Target, endoribonuclease YbeY from a Bacillota bacterium: MQLQLFYEQEFEGAGDLAFLVNQTAQAVEEAFSTSFPKECYNVIVASEGLVRQLNRDFRHNDSVTDVLSFPLGAGDEITGEIYICWRRVESQAQEYGHSRQREFCFLLVHGILHLLGYDHGEEPNPEMRAMEEKILARLNLGRV

Starting binder, a nanobody numbered sequentially along its chain: EVQLVESGGGLVQAGGSLRLSCVASGIDNISNLMAWYRQPPGNERDWVATIRIVYPSYADSVKGRFTVSRDNAKNTLYLQMNSLEPEDTATYYCWDVNRQIWGQGTLVTVSS

A model of the two together, with the target as the first chain:
């Protein structure tokens, strides 16, 4: 599994997310015991304005959201894209009482699992939730 | 019946500009992955540009001169072509990558 990180703009307090993106890809591979050699995703750290625009234009929902995942299929070297709203990472980390890094990785895992075919439309999805927790448990986020 | 229709081709002098459009009909939305190809006279189709959700990729020969964009509300793909060269002379096709549907093509002729 290859993840490529992009920023829509500079985001104060984001830090070095490239390491976390690589660690998350490795944690996904370990949790599934496969490398996913055909999966190549762009991960975009995005503003509220961009995620609202994409949610409106592609999902017909004119609102800010925390993560959007778009499959691209086999016709390109990039097979999917994940857009993560940084402001929602900040606010949700504060609300849930954990680090921004943990919240970023949670949203990234959530987006990856959607691209891997986990259906989120019927809540709760206990299989997806269990896999999210398994992947997050493999990440070294918490001590610092 | 799904159709892609290109327009905006024509004759232009070297250094000029053209804007191509590709309008989709018979579908609700163009695919997440859309592309432009071109076929020079007597040659095979060459890849020009791909657009994903927001960010495009380009063939080296057109980087910095061509810009691809999309308008999902209008089911339309665009190609802005600047600083045109005689080597850009071709029939230009849009391609819905996920549906594997070609447009009819629009001829661009760049004279020296």
């Amino acid at each position: 599994m290859q993840l490529q990180l992009f920023y829509e703009q500079e985001f104060e307090g984001a830090g070095d997310l490239a390491f976390l993106v690589n660690q998350t890809a490795q944690a996904v591979e370990e949790a599934f015991s496969t490398s996913f050699p055909k999966e190549c995703y762009n991960v975009i750290v995005a503003s509220e304005g961009l995620v609202r625009q994409l949610n409106r234009d592609f999902r017909h929902n004119d609102s800010v959201t925390d993560v959007l995942s778009f499959p691209l299929g086999a016709g390109d070297e990039i097979t999917g894209e994940i857009y993560i709203c940084w402001r929602r990472v900040e606010s949700q980390a504060q609300e849930y009482g954990h680090s921004r890094q943990r919240e970023f990785c949670f949203l990234l895992v959530h987006g990856i699992l959607h691209l891997l075919g986990y259906d989120h439309g019927e809540e709760p999805n206990p299989e997806m939730r269990a896999m999210e927790e398994k992947i997050l448990a493999r990440l070294n986020l918490g001590r610092v | 019946e799904v159709q892609l229709v290109e327009s905006g081709g024509g004759l232009v002098q070297a250094g000029g500009s053209l804007r191509l459009s590709c309008v989709a009909s018979g579908i609700d939305n163009i695919s997440n992955l859309m592309a432009w190809y071109r076929q020079p006279p007597g040659n095979e189709r060459d890849w020009v540009a791909t657009i994903r959700i927001v960010y495009p990729s380009y063939a080296d020969s057109v980087k910095g001169r061509f810009t691809v964009s999309r308008d999902n509300a209008k089911n339309t793909l665009y190609l802005q072509m600047n600083s045109l060269e005689p080597e850009d002379t071709a029939t230009y096709y849009c391609w819905d990558v996920n549906r594997q549907i070609w447009g009819q093509g629009t001829l661009v002729t760049v004279s020296s």

The site spanned a helix (L54, F58), several strands (I44, F70, P71, E81, Y83) and a loop (L72, G75, D76, I78) of the target. The nanobody's CDR2 lay against the helix and strands and reached the loop, where CDR1 and CDR3 also made contact. All structures and outcomes here were computed, and none was measured in an experiment.

Trial 1 combined two mutations in the starting design, Y55->F in CDR2 and N98->T in CDR3. Y55 had rested against target I44, and N98 had hydrogen-bonded to the backbone of target L72. Predicted affinity fell. The variant could not be placed reliably on the target, and this trial alone could not separate the two mutations.

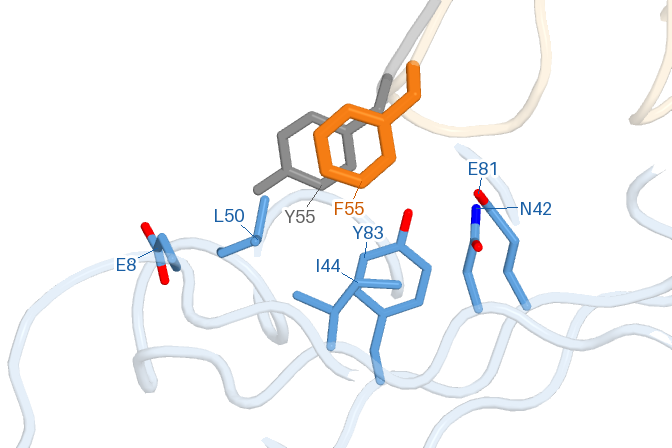
Y55->F near target I44, E81 and Y83, with the old side chain in gray, the new one in orange and target residues in blue. The close-ups each come from a single predicted structure, whose polar contacts are dashed; the discussion ignores those that don't recur across predictions.

Trial 2 made Y55->F alone, removing the hydroxyl from the ring that touched target I44. Computed binding held steady. F55 kept I44 and reached target F6, while binder N72, in the framework, picked up target D57. The hydroxyl seemed dispensable, which pointed to N98->T as the likely cost in trial 1, perhaps because threonine was too short to preserve the hydrogen bond.

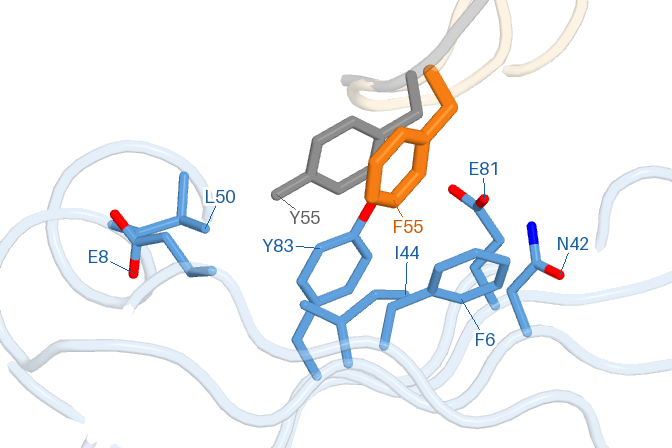
Y55->F beside target F6, I44 and E81.

Trial 3 was I53->V in CDR2. I53 had nestled among target L54, F58, F70, L72 and Y83, with its backbone hydrogen-bonded to E81. Predicted affinity was essentially unchanged. Valine lost only L72, so a smaller branched hydrophobe apparently filled the pocket well enough. The starting design remained the current lead.

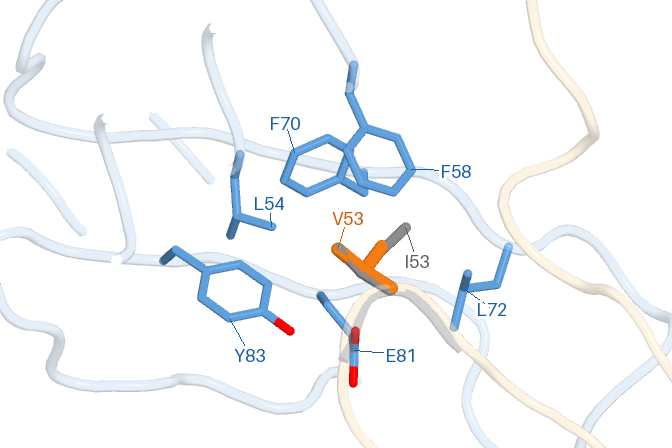
I53->V among target L54, F58, F70, L72 and Y83.

Trial 4 tested L33->Y in CDR1, where leucine had lain against G75 and D76 of the target loop. Computed binding went down sharply, and no dependable pose emerged. A rigid ring may have been too bulky so close to the loop's backbone.

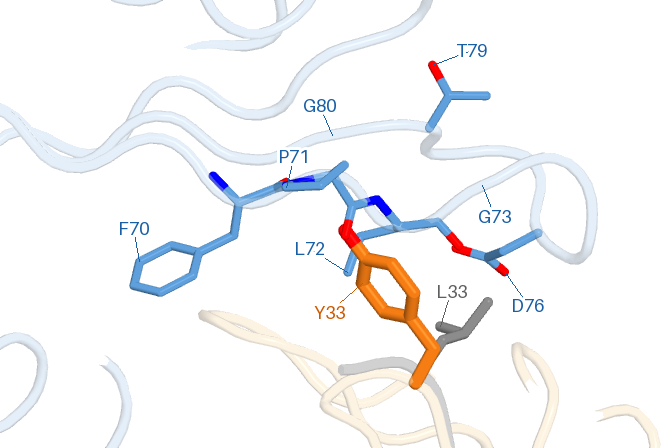
L33->Y near target L72, G73 and D76, with the variant overlaid on the earlier design's pose.

Trial 5 made R52->H in CDR2. The arginine had formed a salt bridge with target D76 and packed along L72, I78 and E81. The mutation was predicted to diminish binding greatly, and the complex became uncertain. Histidine, shorter and mostly uncharged, probably could replace neither the reach to D76 nor the packing.

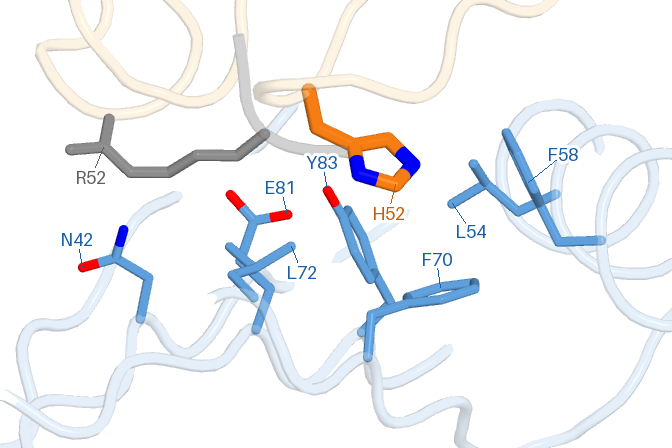
R52->H near target F70, L72 and E81.

Trial 6 paired T50->K with R52->Y, both in CDR2. T50 had only grazed target D76, the salt-bridge partner of R52. Predicted affinity stayed about level, and the current lead was kept. K50 took over the salt bridge, while Y52 hydrogen-bonded to D76 and packed against it, L72, I78 and E81. Binder N32 gained target L72, but binder L33, I53 and R70 lost target G75, L72 and F58, respectively. The pair appeared to share arginine's former job, though neither was tested alone.

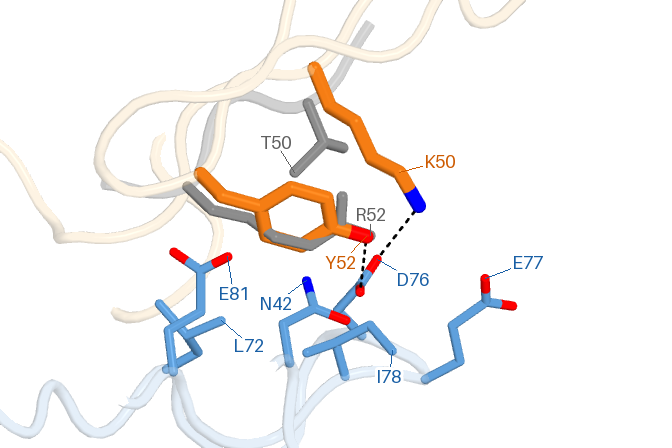
T50->K and R52->Y beside target L72, D76, I78 and E81.

Trial 7 placed L33->W at the leucine that touched target G75 and D76. Predicted affinity fell steeply, leaving no trustworthy pose. Together with the tyrosine result, this suggested that the loop left little room for a large aromatic group.

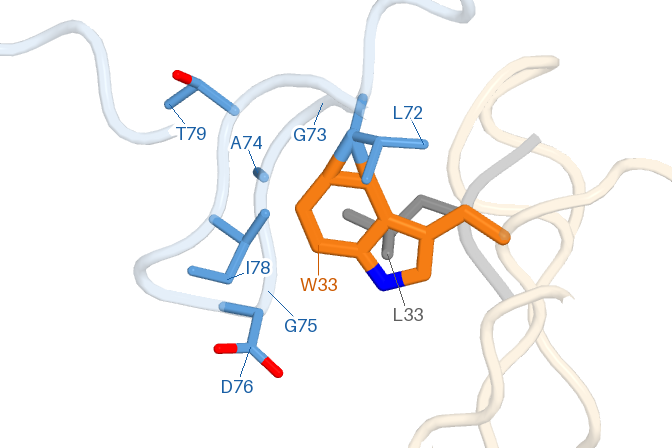
L33->W near target G73, G75 and D76.

Trial 8 tried Y55->M, replacing the ring on target I44 with a flexible chain. Computed binding went up, and the variant became the current lead. M55 touched target F6, I44 and E81, and the backbone of binder V54 gained a hydrogen bond to target Y83. Phenylalanine had also reached F6 without benefit, so the likelier explanation was that a slimmer side chain let CDR2 settle closer to the strands.

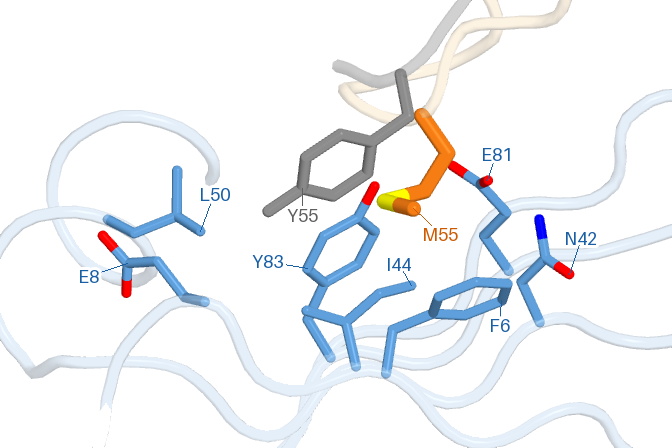
Y55->M beside target F6, I44 and E81.

Trial 9 combined N29->S in CDR1 with M55->I. N29 had just brushed target H60, while M55 had packed against target F6, I44 and E81. Predicted affinity rose, and both mutations were carried into the current lead. S29 made no lasting contact, I55 kept methionine's partners, and binder N72 gained target D57. Isoleucine's stiffer, β-branched side chain may have steadied CDR2, but the gain could not be assigned to either mutation.

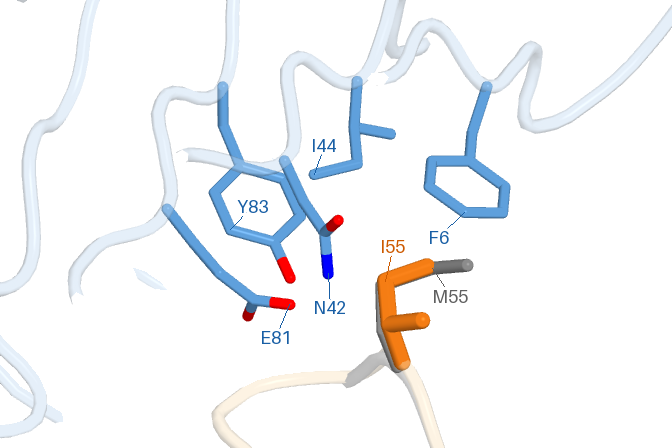
M55->I beside target F6, I44 and E81.

Trial 10 changed two CDR2 neighbours, I53->N and V54->I. I53 had sat among target L54, F58, F70 and Y83, its backbone bonded to E81. V54 had packed against target L54 and Y83 and made a backbone hydrogen bond to the latter. Computed binding went down heavily, with no reliable placement of the binder. Burying a polar amide in the hydrophobic pocket was a plausible cause, although the extra bulk at 54 could also have contributed.

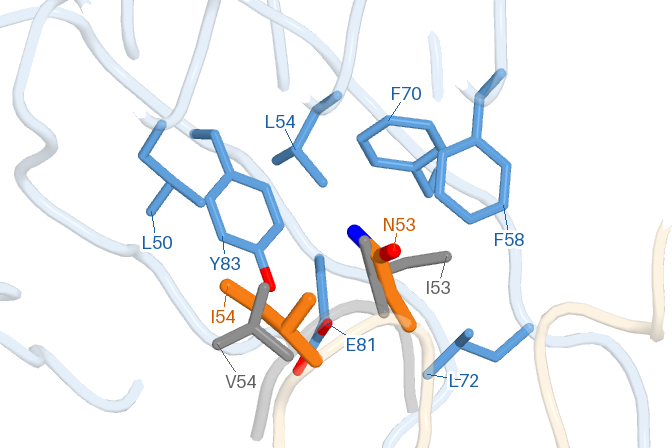
I53->N and V54->I near target L54, F58, F70 and Y83, with the variant overlaid on the earlier design's pose.

Trial 11, I55->Y, put the original residue back where isoleucine had touched target F6, I44 and E81. This was predicted to diminish binding. Tyrosine reached only I44, and the backbone bond from binder V54 to target Y83 disappeared, although binder I53 regained target L72. With S29 still present, the comparison showed that isoleucine itself was preferred to tyrosine, and it supported the idea that a ring held CDR2 away from the strands.

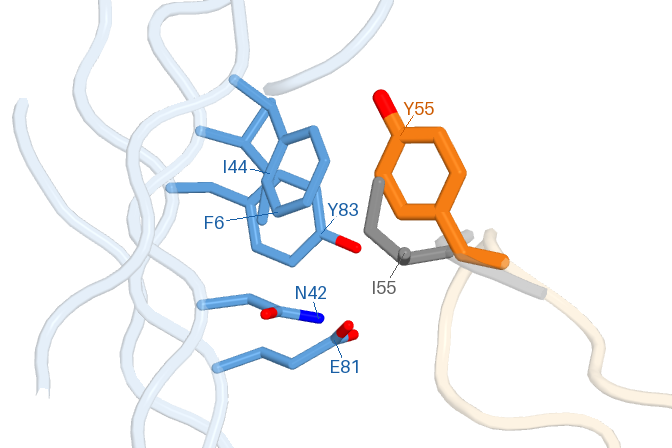
I55->Y near target F6, I44 and E81.

Trial 12 made N32->L in CDR1, where asparagine had hydrogen-bonded to the backbone of target P71. Predicted affinity fell markedly. Leucine found hydrophobic partners in target F58, F70 and L72, but it could not form that bond. Binder I53 also lost target F58, and the CDR2 backbone bonds to target E81 and Y83 both vanished. Leucine seemed to intrude on the pocket used by I53 and dislodge CDR2, costing more than its new packing supplied.

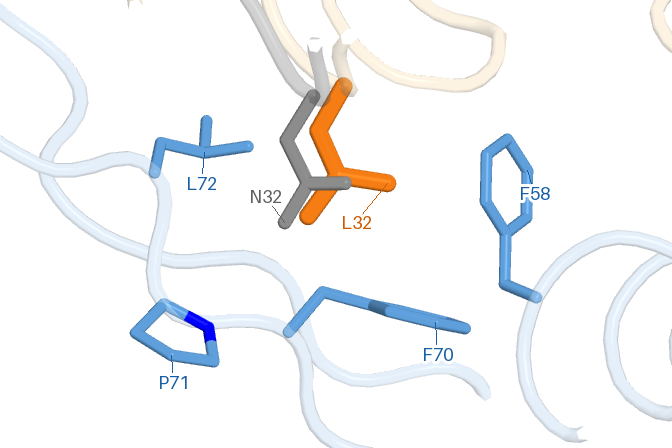
N32->L among target F58, F70, P71 and L72.

Trial 13 was V54->T, at the valine that packed against target L54 and Y83 and bonded to Y83 through its backbone. The mutation was predicted to boost binding and joined the current lead. Threonine gave up target L54 but kept both interactions with Y83 and added a side-chain hydrogen bond to it. Binder I53 also recovered target L72. The benefit probably came from supplying a hydroxyl while preserving valine's compact shape.

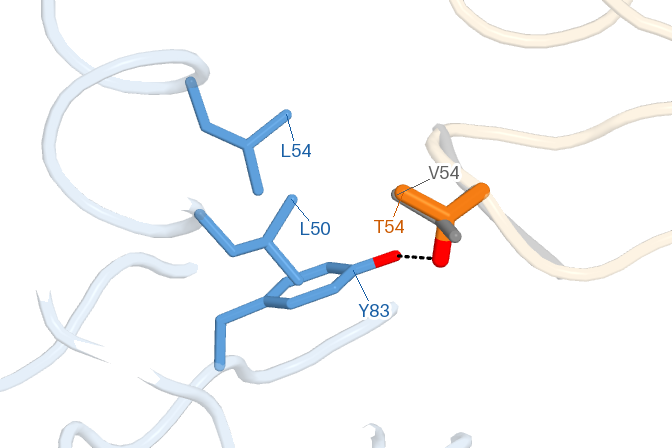
V54->T near target L50, L54 and Y83.

Trial 14 combined T50->A with T54->F. T50 had been in marginal contact with target D76, whereas T54 had packed against target Y83 and hydrogen-bonded to it through both backbone and side chain. Computed binding went down a long way, and the pose was unresolved. Phenylalanine removed the hydroxyl and added considerable bulk, making it the likelier cause, but an effect of T50->A could not be excluded.

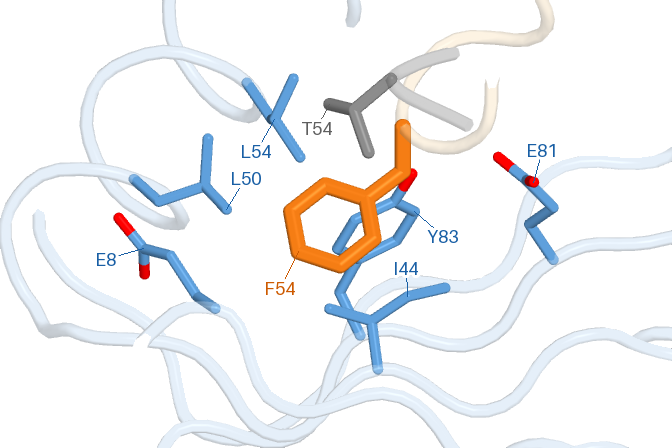
T54->F near target L50, L54 and Y83, with the variant overlaid on the earlier design's pose.

Trial 15 tested I55->G, removing the side chain that rested on target F6, I44 and E81. Predicted affinity fell drastically, and no credible complex was obtained. Glycine presumably left that patch uncovered and loosened CDR2, so shrinking this position helped only while enough hydrophobic side chain remained.

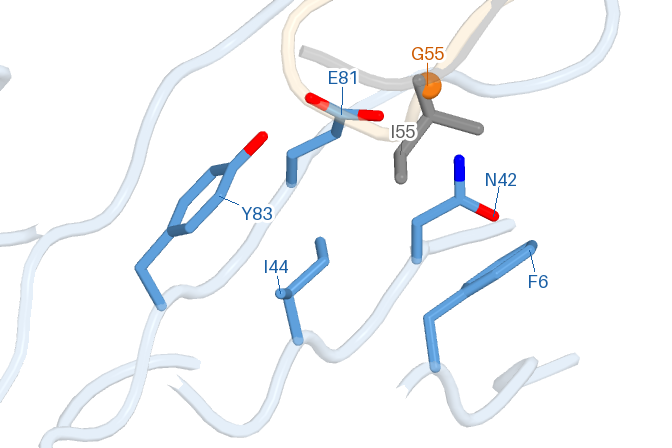
I55->G near target F6, I44 and E81, with the variant overlaid on the earlier design's pose.

The best design overall came from trial 13 and differed from the start by N29->S, V54->T and Y55->I. Its predicted affinity was far higher than the starting design's, and its interface was modelled with confidence.

Final binder: EVQLVESGGGLVQAGGSLRLSCVASGIDSISNLMAWYRQPPGNERDWVATIRITIPSYADSVKGRFTVSRDNAKNTLYLQMNSLEPEDTATYYCWDVNRQIWGQGTLVTVSS

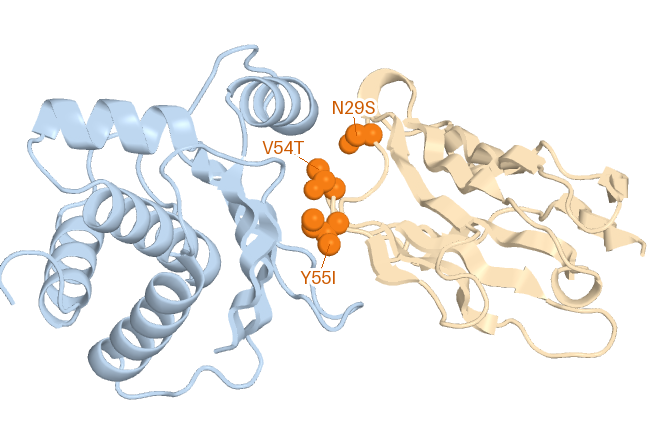
The whole final complex, with the target in pale blue, the binder in pale orange and the side chains that differ from the start as orange spheres.

Taken together, the predictions favored an interface carried by binder positions 52 to 55, with CDR2 close enough to form backbone hydrogen bonds to target E81 and Y83. Position 52 suited arginine, which paired with target D76, though K50 with Y52 served about equally well. Position 53 suited isoleucine or valine in the hydrophobic pocket around target L54, F58 and F70. Position 54 did best with a compact threonine bonded to target Y83, and position 55 with isoleucine or methionine over target F6 and I44. Around this core, the predictions favored keeping leucine at 33 against the target loop, and asparagine at 32 and probably 98 to bond with the target backbone.

They disfavored leucine at 32, large aromatics at 33, histidine at 52, and glycine or a ring at 55. Asparagine at 53, phenylalanine at 54 and threonine at 98 also looked worth avoiding, though each was seen only alongside another mutation.